Target, a type II toxin-antitoxin system RelE/ParE family toxin from Thalassospira: MQPKQARRIRDVIKLIAENPARDDLDIKKMVNMDAYRVRVGQYRVIYSEDGHILDVIRVGVRGDVYKA

Starting antibody Fv: VH: EVQLVESGGNLVQPGGSLRLSCEVSGFTFSDHLMSWVRQAPGQGLEWLSIISSSGNTRYAESVKDRFTISRPDSKNTLYLQMNSLRAEDTGTYFCARIDKFHPLGMDVWGQGTTVTVSS VL: DIQMTQSPSSLSASVGDRVTITCQASQDISSFANWYQQKPGKAPKLLIYGADLSATGVSSKFSGSGSGTHFTLTISSLQPEDIATYYCQQHYSSSASFGGGTKVEIK

Modelled complex:
Amino acid sequence: MQPKQARRIRDVIKLIAENPARDDLDIKKMVNMDAYRVRVGQYRVIYSEDGHILDVIRVGVRGDVYKA
Amino acid sequence: EVQLVESGGNLVQPGGSLRLSCEVSGFTFSDHLMSWVRQAPGQGLEWLSIISSSGNTRYAESVKDRFTISRPDSKNTLYLQMNSLRAEDTGTYFCARIDKFHPLGMDVWGQGTTVTVSS
Amino acid sequence: DIQMTQSPSSLSASVGDRVTITCQASQDISSFANWYQQKPGKAPKLLIYGADLSATGVSSKFSGSGSGTHFTLTISSLQPEDIATYYCQQHYSSSASFGGGTKVEIK
């Protein structure tokens, strides 16, 4: 994973920890886990309630690409 | 193709009201935050309002309590209701789509609609 | 509210020059700074997001850097088509306040 992408992921997780009432982030609570997930670019990030990154999963590019 | 088309700009007297529309096409409207940004003649960009995909809103202090942003998803249209208009509200009003992948940027803009507030 | 202070307000440079524009935030905004280009009579165009990530289809001549309160946009080799006003913007606080703009001209 490129350094800029790793930094982006850390910054988004830190932002969530500092601003938990924020509603412009697509955050999902994991079922039966004390963990959350959020999409950052091409990555699905699993993190703990205290903001530790537990897993980073690269997902494929989907039909969100816009034709200009 | 992704398009945003603003309309509703007009000449209006101080104290008047106006509703701007932004019709969207080429993307899933309900997936994106949307924003209005204005620009007075010869001046810089001024953010006015943002509305989340779930309908939560934020406003710049300069327009709070006078402007209302709305996005009835069934119409693929963003609105800005402007009340109690003043001369300083004169300018070009852009609607902008906010990228749904973090970090967020205004990745698509309309061409703008012009509002003039004058006696 | 988070204020974004751009400098310089205008600049003039020769074709081929490296141009650097700066933006300072009134508080730590991490990497949540964006850069836009606006040509006369046109809508703004996103160049850089997340301080240093290029928007889709944007030339690599535009690069961003910075974190915290200090951010820069660099144009590696200024060309006539780069005549525009450039704006920074923060998106840290769910609002989207802009800097005052930097007008770039060729001289």

The site on the target spans a helical face (K4, R7, R8, D11, V12, K14, L15, E18), a loop running from R22 to D26, and strand residues R39 and V40 with the adjoining G41. Numbering is sequential along each chain, rather than by an antibody scheme. All structures and outcomes here are computed, and none is measured.

## VH S54→Y

Problem: What does a large aromatic side chain do at this CDR-H2 position?

Solution: VH S54→Y ranks worse than the starting design, which remains the working design. The serine only grazes target D23, and with tyrosine the complex cannot be modelled with confidence. The ring may be too bulky here, though so faint an original contact explains little.

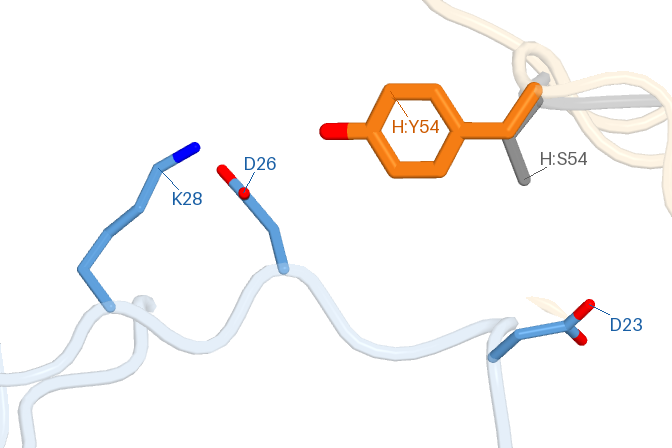
VH S54→Y laid onto the earlier pose near target D23, D26 and K28, with the old side chain gray, the new one orange and target residues blue. The close-ups each come from a single predicted structure, whose polar contacts are dashed; the description keeps to bonds found in a majority of the models.

## VL Y92→L

Problem: How does leucine compare with tyrosine in CDR-L3?

Solution: VL Y92→L comes out behind in the prediction and is dropped. The tyrosine rests against target L15, hydrogen-bonds to target E18 and makes a backbone hydrogen bond with target R22. The leucine candidate has no reliable pose. Leucine is hydrophobic but lacks the ring and hydroxyl, so it probably cannot serve both L15 and E18.

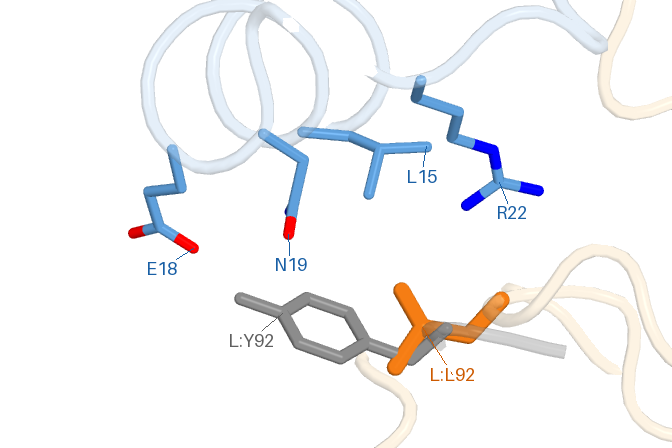
VL Y92→L with target L15, E18, N19 and R22.

## VH H102→D

Problem: What follows from placing a negative charge in CDR-H3?

Solution: VH H102→D scores far above the working design and is carried forward. Histidine makes a backbone hydrogen bond with target R8 and lies against target V12 and L25. Aspartate instead forms a salt bridge with R8 and touches target G41. Pairing with the arginine's positive charge appears to be worth more than the hydrophobic contacts given up.

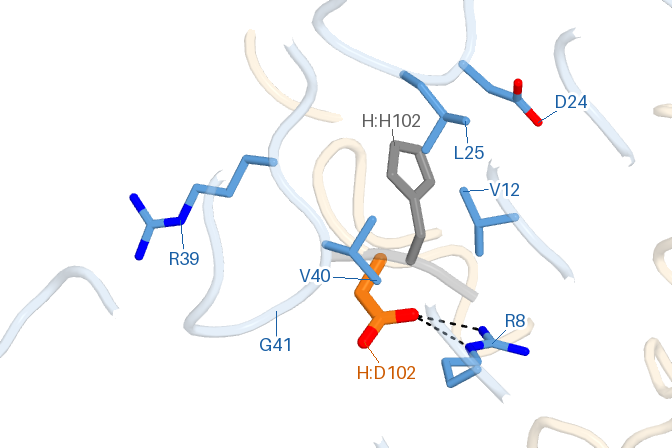
VH H102→D among target R8, V12, D24, L25, R39, V40 and G41.

## VL D52→G

Problem: What happens when this CDR-L2 position has no side chain?

Solution: VL D52→G ranks far worse and is not kept. The aspartate forms a salt bridge with target R7, and it both leans on target K4 and shares a backbone hydrogen bond with it. Glycine yields no trustworthy pose. It removes the charge and loosens the backbone, and either could matter.

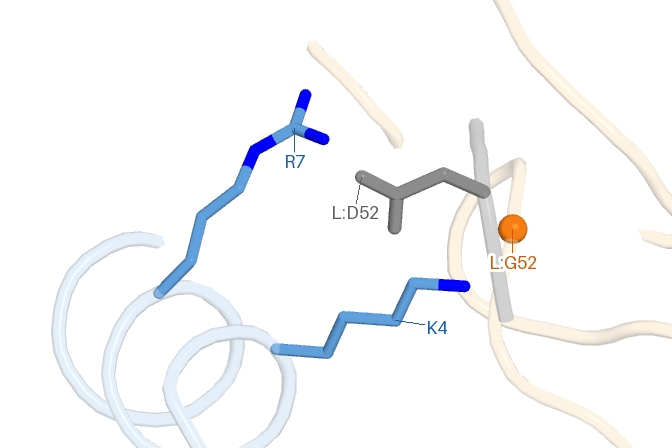
VL D52→G beside target K4 and R7.

## VL D52→S

Problem: How does a small polar residue fare at the same position?

Solution: VL D52→S underperforms by a wide margin in silico, so the aspartate stays. The model again settles on no dependable arrangement. Serine can hydrogen-bond and is less flexible than glycine, which points toward the missing salt bridge with target R7 as the shared problem.

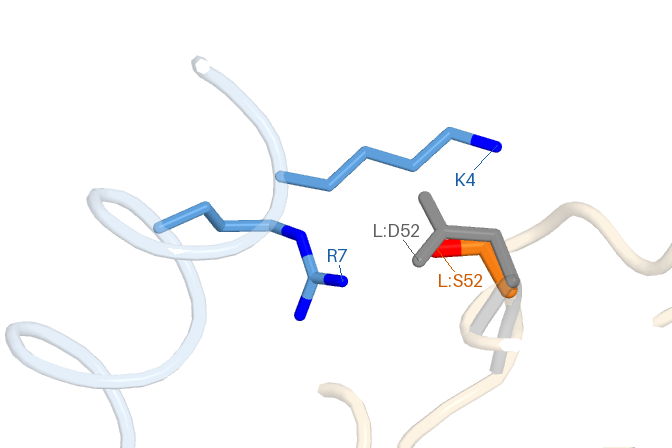
VL D52→S laid onto the earlier pose, with target K4 and R7.

## VL S30→I

Problem: What does a branched hydrophobic side chain do in CDR-L1?

Solution: VL S30→I comes out ahead in the prediction and joins VH D102 in the working design. The serine, hydrogen-bonded to target D11 at the start, by now only brushes it. Isoleucine settles against target D11, K14 and L15. The gain plausibly comes from covering the leucine and the aliphatic stem of the lysine at little polar cost.

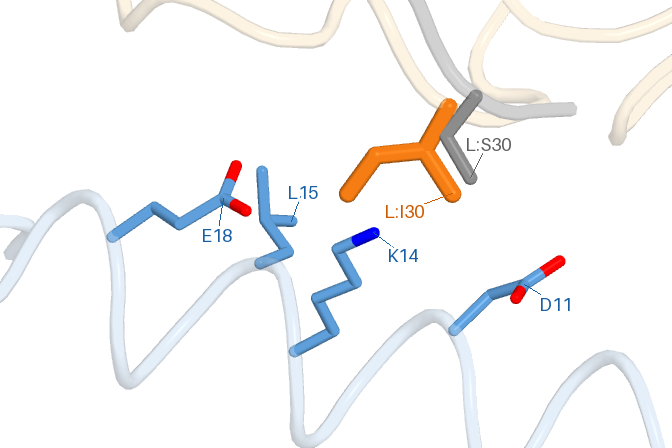
VL S30→I with target D11, K14, L15 and E18.

## VL F32→G

Problem: What is the effect of removing an aromatic ring from CDR-L1?

Solution: VL F32→G is predicted to destabilize the complex greatly and is set aside. Phenylalanine lies across target D11, V12 and L15, whereas glycine keeps no lasting contact with the target. The ring seems to supply the main cover for this hydrophobic stretch of helix.

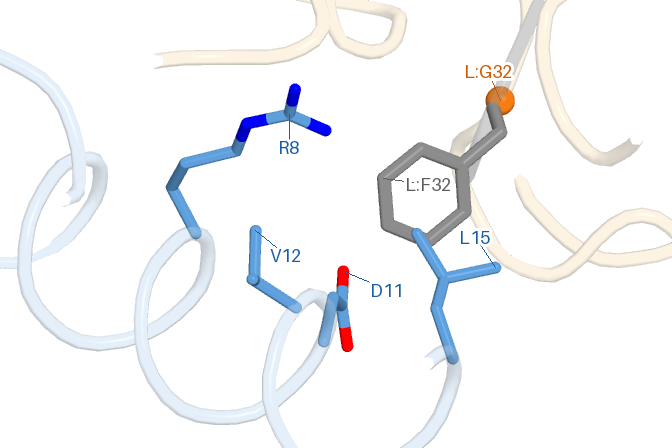
VL F32→G facing target R8, D11, V12 and L15.

## VL D52→W

Problem: How does a bulky aromatic residue compare with aspartate in CDR-L2?

Solution: VL D52→W scores far below the working design, which is unchanged. Tryptophan can in principle stack against lysine or arginine, but no convincing pose emerges beside target K4 and R7. Crowding may contribute, although the small replacements also fare badly, so lost charge is the simpler reading.

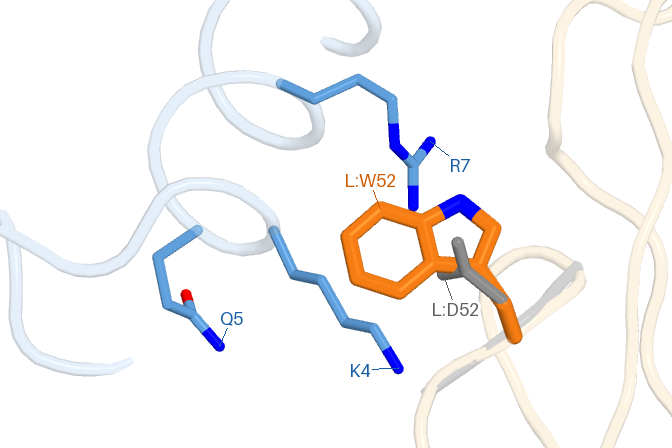
VL D52→W laid onto the earlier pose, with target K4, Q5 and R7.

## VL F32→L

Problem: What changes when an aliphatic side chain takes the place of this CDR-L1 ring?

Solution: VL F32→L ranks far worse, and phenylalanine is retained. Its contacts with target D11, V12 and L15 give way to a complex that cannot be placed with confidence. Taken with the glycine result, this suggests that hydrophobicity alone is insufficient and that the ring's size and flat shape matter.

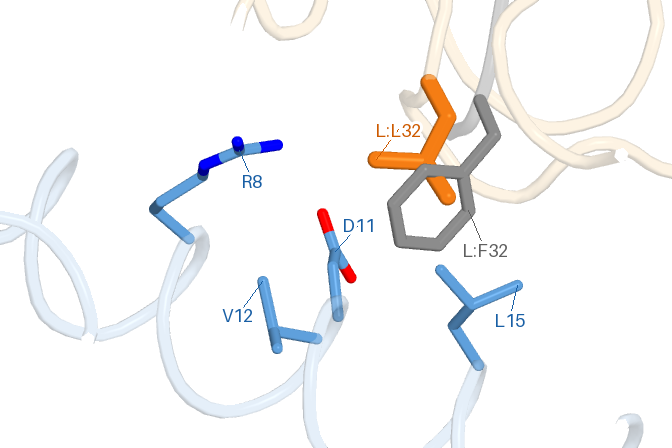
VL F32→L with target R8, D11, V12 and L15.

## VL D52→N

Problem: What happens when aspartate is exchanged for its neutral amide?

Solution: VL D52→N comes out far behind in the prediction and is discarded. Its pose, too, is uncertain. Asparagine has nearly the shape of aspartate and can still hydrogen-bond, but it cannot form a salt bridge with target R7. This is the clearest indication that the position depends on negative charge.

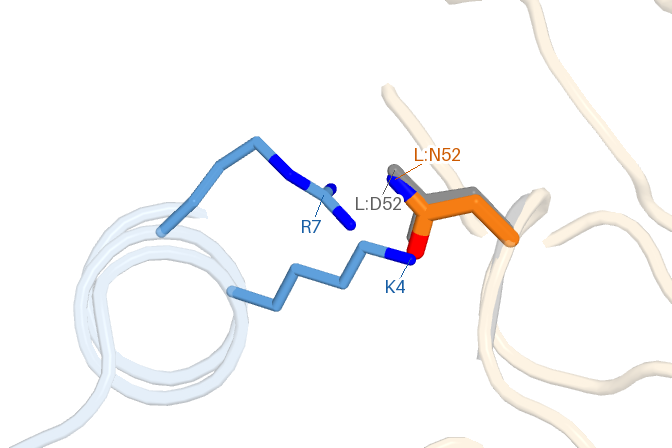
VL D52→N laid onto the earlier pose, next to target K4 and R7.

## VH R58→W

Problem: What does trading a positive charge for a large ring do in CDR-H2?

Solution: VH R58→W ranks about level with the working design and is not adopted. Arginine has no consistent contact with the target, and tryptophan just reaches target D23. VH S54 also gains a hydrogen bond to D23. These small additions bring no clear predicted benefit, consistent with a position at the rim of the interface.

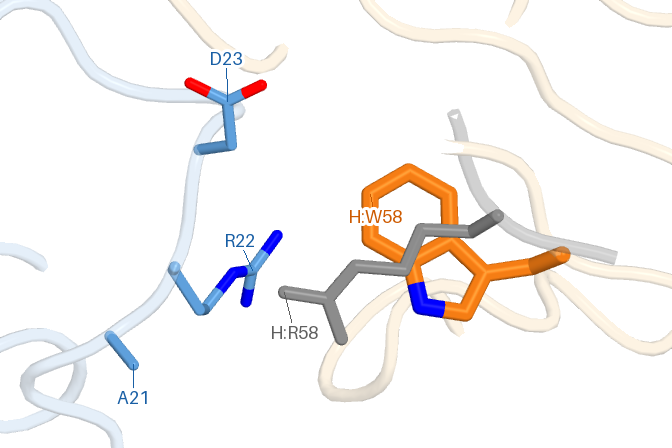
VH R58→W near target A21, R22 and D23.

## VH K100→R

Problem: Does it matter which basic residue occupies this CDR-H3 position?

Solution: VH K100→R scores about the same, so lysine remains. Lysine scarcely meets target D26, while arginine rests against it and forms a salt bridge. Elsewhere, VL F32 gains contact with target R8. The contacts do not explain the tie, though an exposed ion pair may barely repay the cost of shedding water.

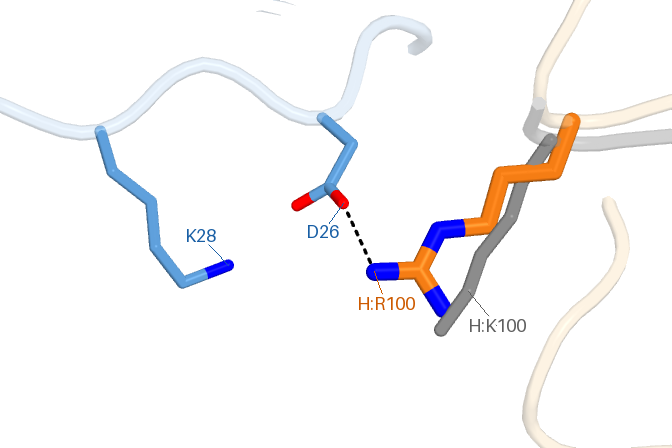
VH K100→R with target D26 and K28.

## VL Y92→L, revisited

Problem: How does this substitution fare with VH D102 and VL I30 in place?

Solution: VL Y92→L underperforms heavily in silico against this working design and is left out. Tyrosine still engages target L15, E18 and R22, and leucine again gives no credible pose. Improvements elsewhere apparently do not make up for the ring and hydroxyl.

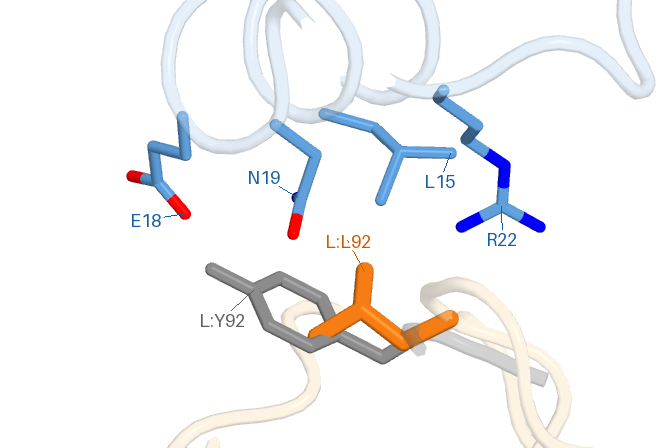
VL Y92→L laid onto the earlier pose, with target L15, E18, N19 and R22.

## VL S94→Q

Problem: What does a longer polar side chain do in CDR-L3?

Solution: VL S94→Q outperforms the working design in silico and is carried forward with VH D102 and VL I30. Serine makes only glancing contact with target R22. Glutamine lies along target R22 and D24 and hydrogen-bonds to the backbone of target D23. Its reach and neutral amide probably suit a loop that carries both kinds of charge.

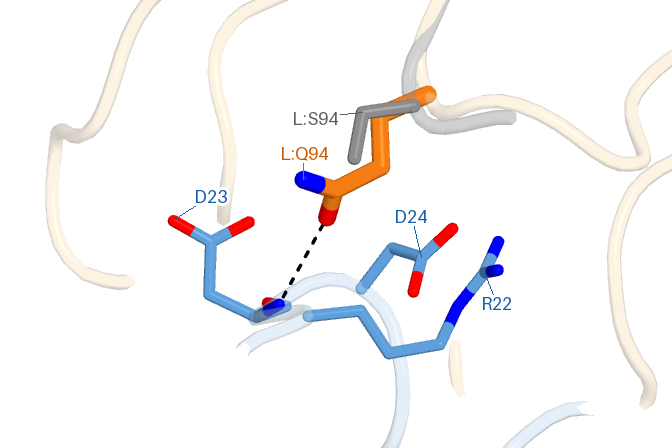
VL S94→Q with target R22, D23 and D24.

## VL G50→Y

Problem: What happens when a CDR-L2 glycine gains an aromatic side chain?

Solution: VL G50→Y is predicted to destabilize the complex considerably, and glycine stays. Glycine makes a backbone hydrogen bond with target R7. Tyrosine hydrogen-bonds to the R7 backbone and to target D11, and presses against R8 and D11. However, three hydrogen bonds disappear elsewhere: VH P103 with target R8, VL S31 with target D11, and VL D52 with target K4. The ring seems to make its own contacts by displacing those of its neighbours.

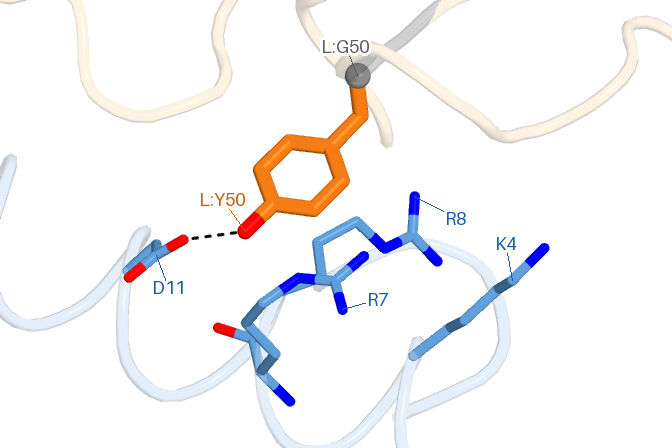
VL G50→Y, with the old binder laid onto the new pose, near target K4, R7, R8 and D11.

## VH S52→T

Problem: What difference does one extra methyl group make in CDR-H2?

Solution: VH S52→T leaves the predicted ranking essentially unchanged and is not taken up. Serine skims target D23, and threonine sits against it more fully. A little more contact with a charged loop residue seems to count for little.

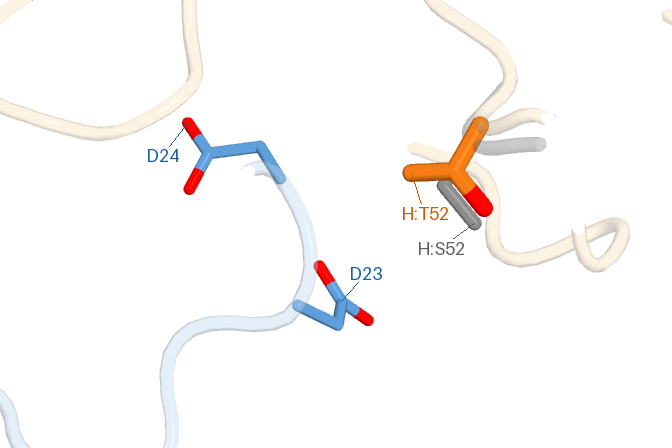
VH S52→T beside target D23 and D24.

## The resulting design

The best design overall carries VH H102→D, VL S30→I and VL S94→Q: VH: EVQLVESGGNLVQPGGSLRLSCEVSGFTFSDHLMSWVRQAPGQGLEWLSIISSSGNTRYAESVKDRFTISRPDSKNTLYLQMNSLRAEDTGTYFCARIDKFDPLGMDVWGQGTTVTVSS VL: DIQMTQSPSSLSASVGDRVTITCQASQDIISFANWYQQKPGKAPKLLIYGADLSATGVSSKFSGSGSGTHFTLTISSLQPEDIATYYCQQHYSQSASFGGGTKVEIK

It ranks far better than the starting design, and its predicted interface is moderately confident. In this model VH D102 still touches target G41, but its salt bridge with target R8 is no longer evident, so that explanation for its benefit remains tentative.

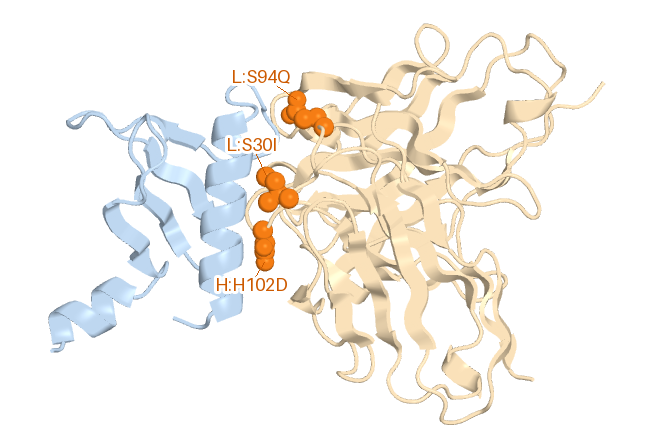
The whole final complex, with the target pale blue, the binder pale orange and the side chains that differ from the start as orange spheres.

## What this target wants from a binder

The predictions favor acidic residues facing the basic part of the target helix. VL D52, paired with target R7 and touching K4, tolerates none of the neutral replacements tried, and aspartate is much preferred to histidine at VH 102, near target R8.

Further along the helix, they favor well-fitted nonpolar cover for target V12 and L15: phenylalanine at VL 32, isoleucine at VL 30, and tyrosine at VL 92, which also hydrogen-bonds to target E18. At the target's R22 to D24 loop, they favor a long, neutral, polar side chain, as VL Q94 provides. VL S31, VH N56, VH F101 and VH P103 also make modelled contacts, but no candidate tests them.

The predictions argue against removing the charge at VL 52, swapping the rings at VL 32 or VL 92 for smaller side chains, and placing tyrosine at VL 50 or VH 54. Extra contact with target D23 or D26 from VH 52, 58 or 100 makes little computed difference. An added contact seems most useful when it suits the local chemistry and leaves the existing ones intact.